# Shaping a nanobody against an archaeal ribonuclease P protein

The target was ribonuclease P protein component 2 from a Candidatus Bathyarchaeota archaeon. Ribonuclease P is the enzyme that trims the 5′ leader from precursor transfer RNAs.

Target sequence, which may represent a single domain: MLSRERRRYIFIRIDCDRAPNERVFRSALLSSFTRLFGEYGASQANIAFIEYNEDMKYAIIRCSHRALPMVRASIVAVTRINGEEAAMHVLLVSGTLKSLRRKMVNILQRGMKGN

The binder was a nanobody of 126 residues, with three binding loops, CDR1 to CDR3.

Starting sequence: QVQLQESGGGLVMTGGSLRLSCAVSGRRSALYIMAWFRQAPGKEREFVSGMLAFLPSTYSADSVKDRFTISRDKTKNTVYLQMNSLKPEDTAVYYCAAMEFTEDAVAGDPSQYDYWGQGTQVTVSS

Predicted complex (target, then binder):
Amino acid sequence: MLSRERRRYIFIRIDCDRAPNERVFRSALLSSFTRLFGEYGASQANIAFIEYNEDMKYAIIRCSHRALPMVRASIVAVTRINGEEAAMHVLLVSGTLKSLRRKMVNILQRGMKGN
Amino acid sequence: QVQLQESGGGLVMTGGSLRLSCAVSGRRSALYIMAWFRQAPGKEREFVSGMLAFLPSTYSADSVKDRFTISRDKTKNTVYLQMNSLKPEDTAVYYCAAMEFTEDAVAGDPSQYDYWGQGTQVTVSS
Repeated sequence: MLSRERRRYIFIRIDCDRAPNERVFRSALLSSFTRLFGEYGASQANIAFIEYNEDMKYAIIRCSHRALPMVRASIVAVTRINGEEAAMHVLLVSGTLKSLRRKMVNILQRGMKGN
Repeated sequence: QVQLQESGGGLVMTGGSLRLSCAVSGRRSALYIMAWFRQAPGKEREFVSGMLAFLPSTYSADSVKDRFTISRDKTKNTVYLQMNSLKPEDTAVYYCAAMEFTEDAVAGDPSQYDYWGQGTQVTVSS
């Protein structure tokens, strides 16, 4: 049997005055993807919603490696959520969730003597 | 737009403890790196301890990692530095600082921090 496609985990910052709930966030992203790339593209992207933090205004999602450029475009293309101005930015991408979290922590260690 | 104000400094005996506070206001985003730096007379400003404001992840310089702990109170928008087992070499002006989290951030580089408090003096006597 063929091996699975490589996965990409994406750390997303959400810039908005009032953060949407998770359901609204998911709908905004999926609608953006479908508008740009159609429903066939969405089915092949294998988008999964891993974590959503409403208070801190960030999300972590997963997609197939081959879909990464389309997912990035769909994120940047969101300019409104629930009728209010919003923007989303990709901050980090990684092959595993563990590696993504390590990248976040490693930034805290940069510029230190002996690092 | 982001404003930082330190408090809690003072004079303390060797072996003593202090807790510094950094009140944070004016933020629109929670995705910041928060850090304490210190500067002794005649020395460069050096990293003491830092954290991601949005995760429980922290990092402290080797010289203080056993003695100093950075933490945050989310409800009060306040960052703390708990300093235990203080030594005379810890004498310095302590600064609270913040920068936005980015993929290219370098937490130990004071030139990357956009927001600084005015500093609080910590003096450790023998």

The site spanned target strands bearing F11, R13, Y58, L91 and L92, a helix bearing M104, V105, I107 and L108, and loops containing D17, M56 and R110. Numbering is sequential along each chain and follows no antibody scheme.

All structures and binding outcomes here are computed predictions, with no measurements behind them. In each trial, a script altered the best design so far, called the reference, and the variant was compared with it.

## Trial 1: A53W

Binder A53, in CDR2, only grazed target M56. A53W rendered the binder more potent in the prediction, and the variant became the reference.

The tryptophan rested against M56. Methionine's flexible, sulfur-containing side chain pairs well with aromatic rings, so the indole probably covered nonpolar surface that alanine's methyl group could hardly reach.

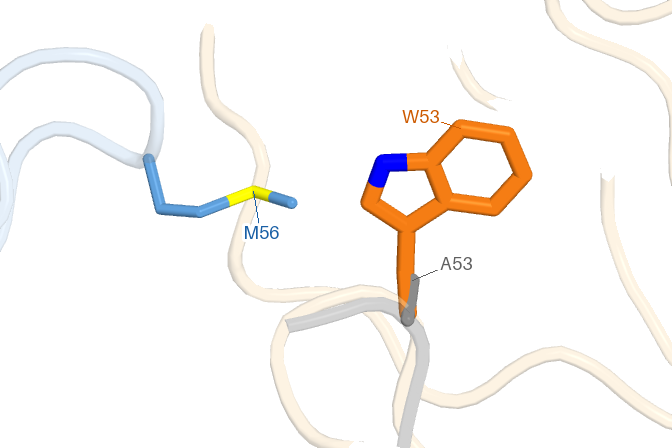
A53W beside target M56, with the old side chain in gray, the new one in orange and target residues in blue. Only one of the repeated predictions is pictured each time, with dashes for its possible hydrogen bonds; some don't hold up in repeat predictions, and the text doesn't count them.

## Trial 2: I33V

Binder I33, in CDR1, lay at the fringe of target I107 and L108. The binder with I33V was predicted to be a much weaker hit than the reference, and was dropped.

The variant could not be placed reliably on the target. Such light contacts do not explain so large a loss from removing one carbon, though isoleucine may have helped support the neighboring binder loops.

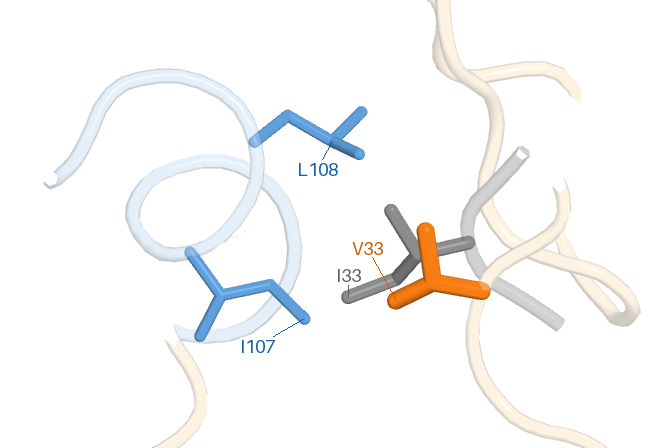
I33V near target I107 and L108.

## Trial 3: A107S

Binder A107, in CDR3, made backbone-to-backbone hydrogen bonds with target I107 and R110 and leaned against target L108. With A107S in place, the binder was predicted to bind more loosely, so alanine stayed.

Serine still touched L108 and hydrogen-bonded to its backbone, while binder L55 picked up target M104. However, the original backbone bonds were gone. The hydroxyl may have nudged the loop out of alignment, trading a good main-chain fit for a less useful bond.

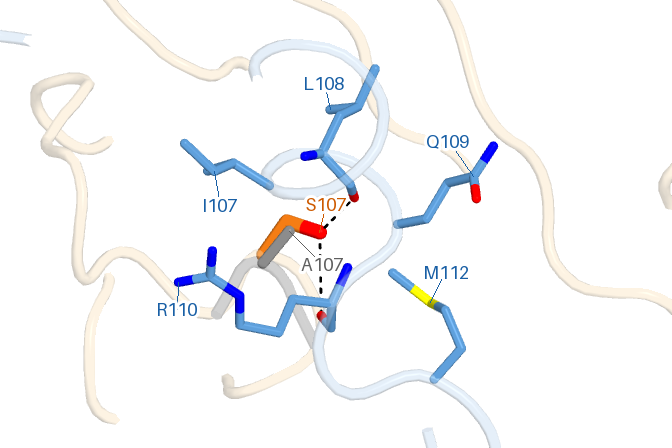
A107S with target I107, L108, Q109, R110 and M112.

## Trial 4: F101L

Binder F101, in CDR3, nestled among target F11, L92, M104 and I107. In the prediction, F101L seemed to hurt binding badly, and it was not kept.

No dependable arrangement of the complex emerged. Leucine is hydrophobic too, but smaller and not flat. It probably could not fill a space where the phenyl ring had joined the target's strands to its helix.

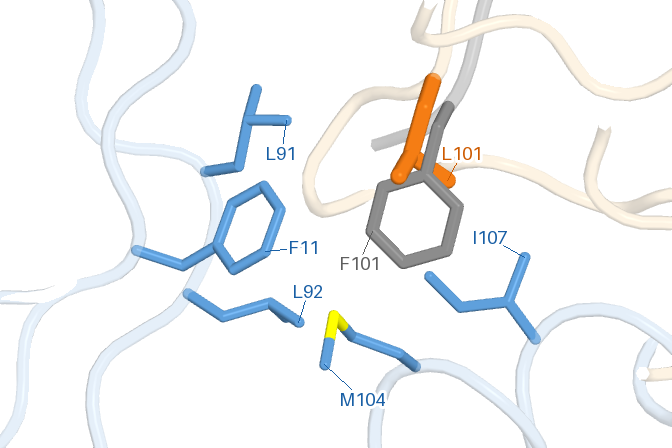
F101L among target F11, L91, L92, M104 and I107.

## Trial 5: S57E

Binder S57, in CDR2, brushed target V105 and L108. For S57E, predicted affinity declined from the reference, which remained unchanged.

Glutamate formed a salt bridge with target R101 and lay against target V105. Binder L55 gained target M104, but binder F101 lost target F11. An exposed salt bridge often earns little, because both charges must give up water, and this one may not have paid for the disturbed packing.

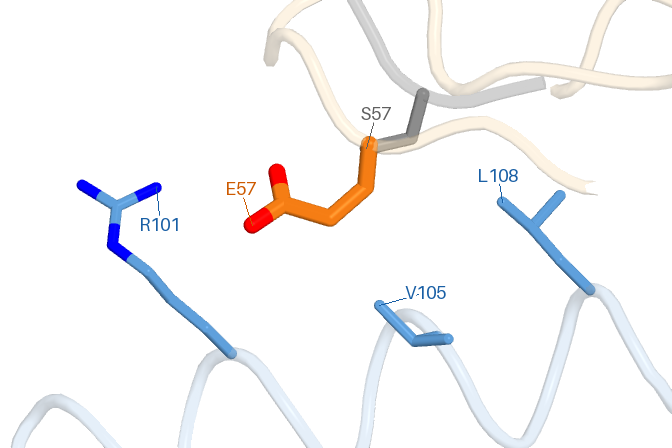
S57E with target R101, V105 and L108.

## Trial 6: L31K+S57G

Binder L31, in CDR1, sat against target F11, R13 and Y58, while binder S57 skimmed the target helix at V105 and L108. With L31K+S57G, the target was expected to be held far more weakly, and neither substitution was kept.

The modelling gave no trustworthy complex. Lysine would bring a positive charge close to target R13, and glycine could make CDR2 floppier. Either might have done the damage.

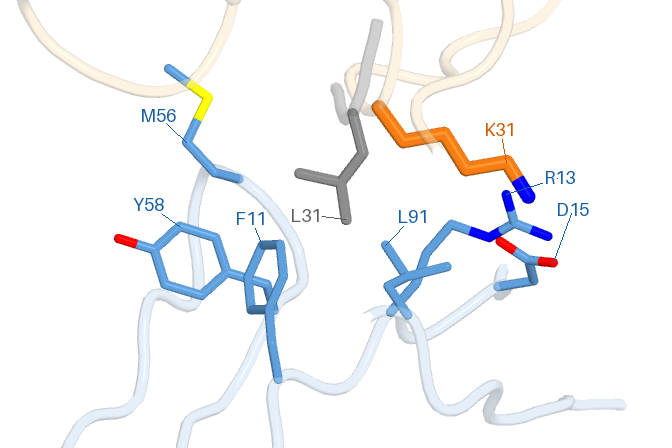
L31K, with the variant overlaid on the earlier design's pose, near target F11, R13, D15, M56, Y58 and L91.

## Trial 7: S29Q+V106R

Binder S29, in CDR1, made glancing contact with target R13 and D15, and binder V106, in CDR3, rested on target R110. S29Q+V106R raised the binder's predicted potency, and both substitutions joined A53W in the reference.

Glutamine settled against R13 and D15, and arginine lay along R110 and reached target G111. Binder R28 gained contact with target C16 and a backbone hydrogen bond with target K57, while binder L52 met target V105. Longer polar side chains plausibly covered more of the site's rim while remaining partly in water, but the gain could not be assigned to either alone.

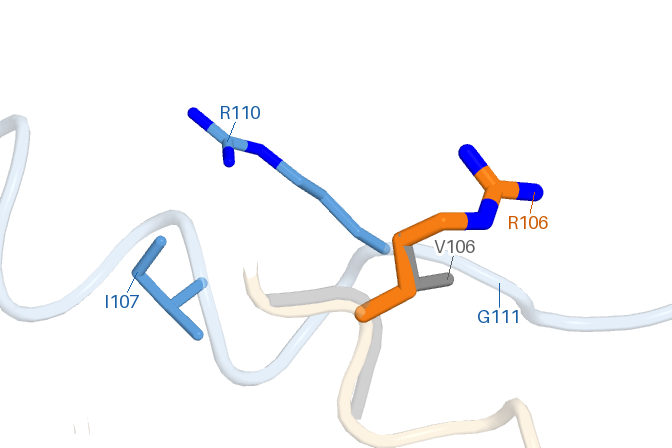
V106R beside target I107, R110 and G111.

## Trial 8: L31F+T102S

Binder L31 now touched target F11, R13, Y58 and L91, whereas binder T102, in CDR3, just reached target I107. The binder with L31F+T102S came out as a far weaker predicted hit, and was set aside.

Phenylalanine kept R13 and L91 but lost F11 and Y58, and serine remained marginal to I107. Binder R28 also lost target C16, D17 and K57. The rigid ring may have fitted poorly and displaced CDR1, although the loss of threonine's methyl group could also have mattered.

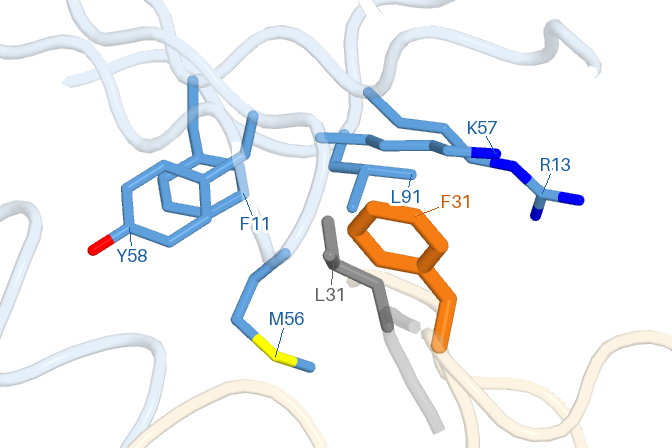
L31F among target F11, R13, M56, K57, Y58 and L91.

## Trial 9: T102V+G108S

Binder T102 had only its light contact with target I107, while binder G108, also in CDR3, shared a main-chain hydrogen bond with target R110. Carrying T102V+G108S, the binder was predicted to bind far more loosely, so the reference stood.

No reliable binding geometry was found. Glycine permits backbone shapes and close approaches that serine makes difficult, while valine removes threonine's hydroxyl. Either change could have upset the shape of CDR3.

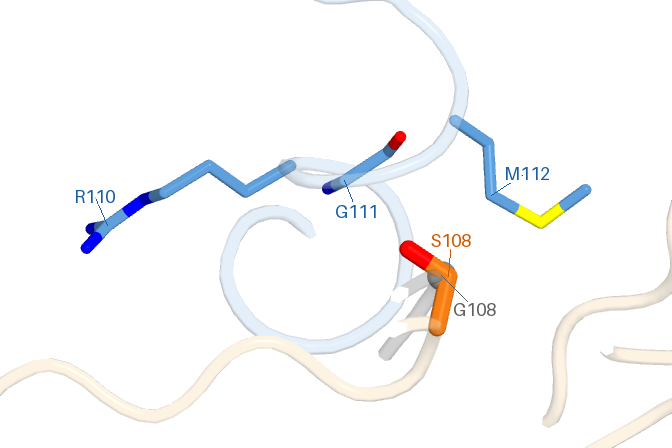
G108S beside target R110, G111 and M112.

## Trial 10: L52F+E103F

Binder L52, in CDR2, lay against target V105 and L108. Binder E103, in CDR3, touched target L92 and made a backbone hydrogen bond with target R110. L52F+E103F seemed to hurt modelled binding severely, and the pair was discarded.

The nanobody shifted on the target. Binder F52 met target M104, I107 and L108, but binder F103 found no lasting partner. Binder Y32, I33 and F54 gained target L91, L108 and R13, respectively, while binder R28 lost its hold. Added bulk, the missing glutamate or both may have forced a poorer overall fit despite the new contacts.

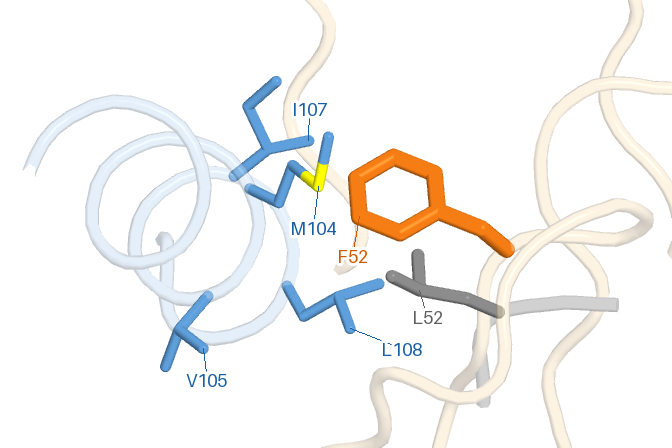
L52F against target M104, V105, I107 and L108.

## Trial 11: F54I+E103L

Binder F54, in CDR2, contacted target F11 and M56, and binder E103 engaged target L92 and R110 as before. Predicted affinity for F54I+E103L fell steeply from the reference, and neither substitution went forward.

The complex could not be modelled with confidence. The pair removed both an aromatic ring from a hydrophobic patch and a negative charge from a lysine- and arginine-rich part of the site. Their separate costs remained unknown.

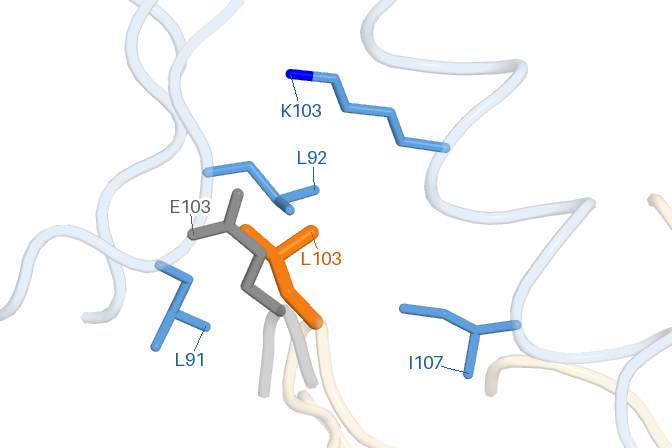
E103L near target L91, L92, K103 and I107.

## Trial 12: R106L+A107K

Binder R106 lay along target R110 and G111. Binder A107 touched target L108 and bonded through its backbone to target I107 and R110. Were R106L+A107K adopted, the target would be held far more weakly according to the prediction, so the reference was retained.

The variant had no convincing placement. Given the earlier result with serine, lysine may have been too large and polar for the close approach at binder position 107. A cost from R106L could not be excluded.

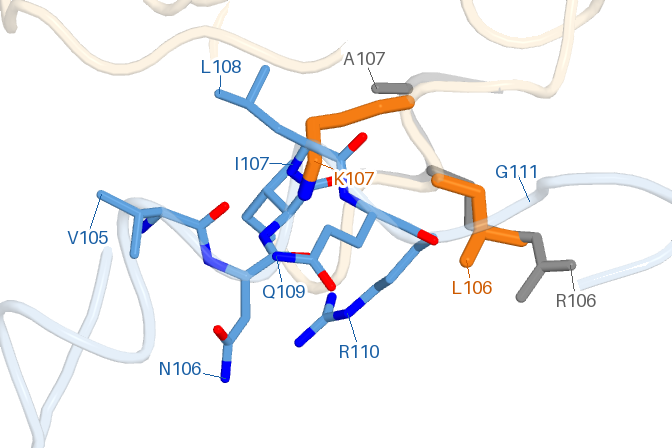
R106L+A107K, with the variant overlaid on the earlier design's pose, along target V105 through G111.

## Trial 13: F54W

Binder F54 rested against target F11 and M56. F54W made the binder more potent by prediction, and was carried into the reference.

Tryptophan kept those partners and added target Y58 and M104, while binder A107 gained nonpolar contact with target I107. The broader ring system probably filled the space between the target's strands and helix more completely.

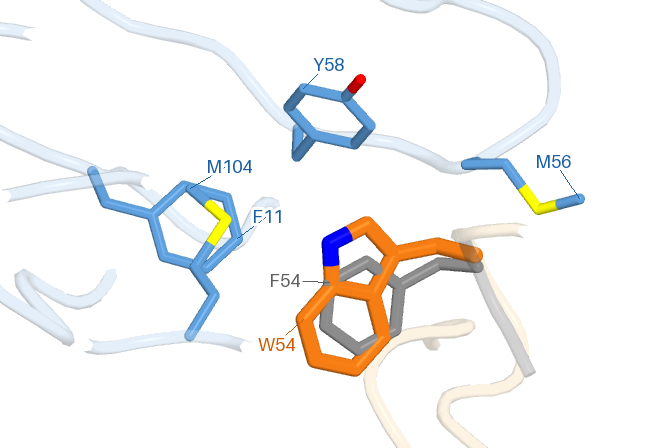
F54W among target F11, M56, Y58 and M104.

## Trial 14: Q29S+W54F

Binder Q29 leaned on target R13, and binder W54 spanned target F11, M56, Y58 and M104. The binder with Q29S+W54F, which restored two starting residues, was a weaker predicted hit, so Q29 and W54 stayed.

Serine only skirted target R13 and D15, and phenylalanine gave up Y58 and M104. Binder I33 and L52 lost target I107, and binder E103 lost a salt bridge with target K103. The decline agreed with the benefit seen for tryptophan alone, leaving glutamine's own contribution unresolved.

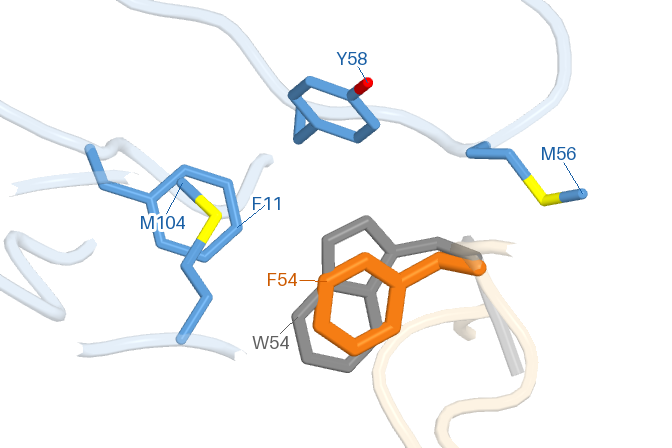
W54F among target F11, M56, Y58 and M104.

## Trial 15: W54L

Binder W54 again started in contact with target F11, M56, Y58 and M104. Once W54L was introduced, the binder was expected to bind far more loosely, and tryptophan was retained.

Leucine reached only M56. CDR1 suffered too, as binder R28, Q29 and A30 lost contacts with target K57, R13 and M56, respectively. The order of tryptophan, phenylalanine, then leucine suggested that a broad aromatic surface mattered more here than hydrophobicity alone.

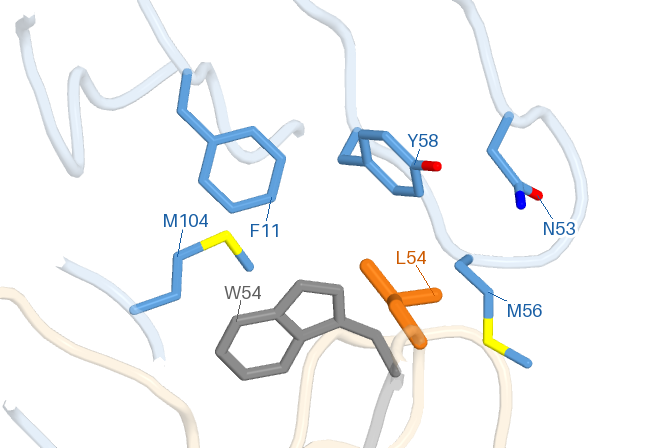
W54L with target F11, N53, M56, Y58 and M104.

## Trial 16: R28Y

Binder R28, in CDR1, formed a salt bridge with target D17 and a backbone hydrogen bond with target K57. For R28Y, predicted affinity showed no real departure from the reference, and arginine remained.

Tyrosine made no persistent target contact, and binder L55 lost target M104. Arginine's bonds therefore seemed to contribute little overall, perhaps because water competed for them at the edge of the site. Their loss was thus unlikely to explain the earlier large declines on its own.

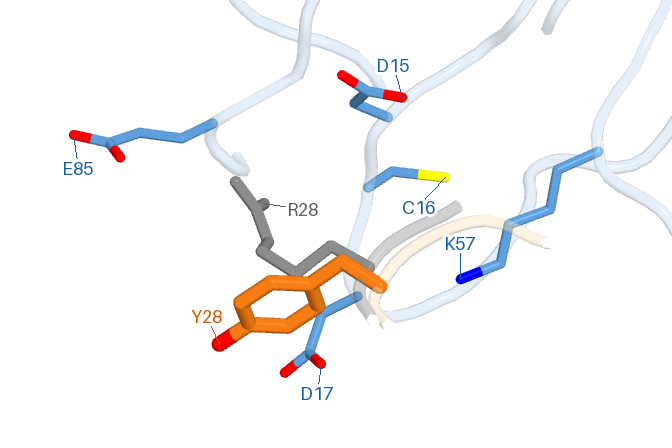
R28Y near target D15, C16, D17, K57 and E85.

## The resulting design

The best design came from trial 13 and carried S29Q+A53W+F54W+V106R. It was predicted to bind far better than the starting nanobody, and its interface was modelled with confidence.

Final sequence: QVQLQESGGGLVMTGGSLRLSCAVSGRRQALYIMAWFRQAPGKEREFVSGMLWWLPSTYSADSVKDRFTISRDKTKNTVYLQMNSLKPEDTAVYYCAAMEFTEDARAGDPSQYDYWGQGTQVTVSS

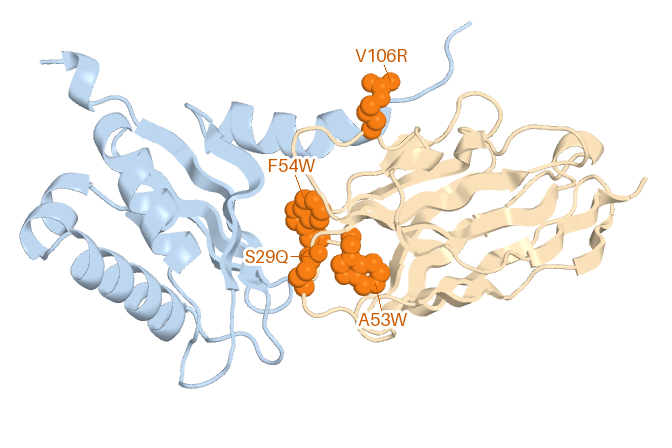
The whole final complex, with the target in pale blue, the binder in pale orange and side chains that differ from the start as orange spheres.

## What this target wants from a binder

The predictions favored aromatic side chains on the target's hydrophobic surface. Binder W53 covered target M56, binder W54 spanned target F11, M56, Y58 and M104, and binder F101 sat among target F11, L91, L92, M104 and I107. Leucine was a poor replacement at binder positions 54 and 101, as was valine for the nearby I33.

They also favored keeping binder A107 and G108 small, where CDR3 bonded to the target backbone at I107 and R110. The evidence was direct for alanine, but came only from a paired change for glycine. Paired changes likewise supported keeping binder L31 and L52 aliphatic, retaining T102 and the acidic E103, and using the long polar Q29 and R106 at the rim.

Finally, the predictions argued against pursuing polar bonds at the expense of fit. Binder S57E and A107S each gained such a bond yet lowered predicted affinity, while R28Y gave up a salt bridge at no evident cost.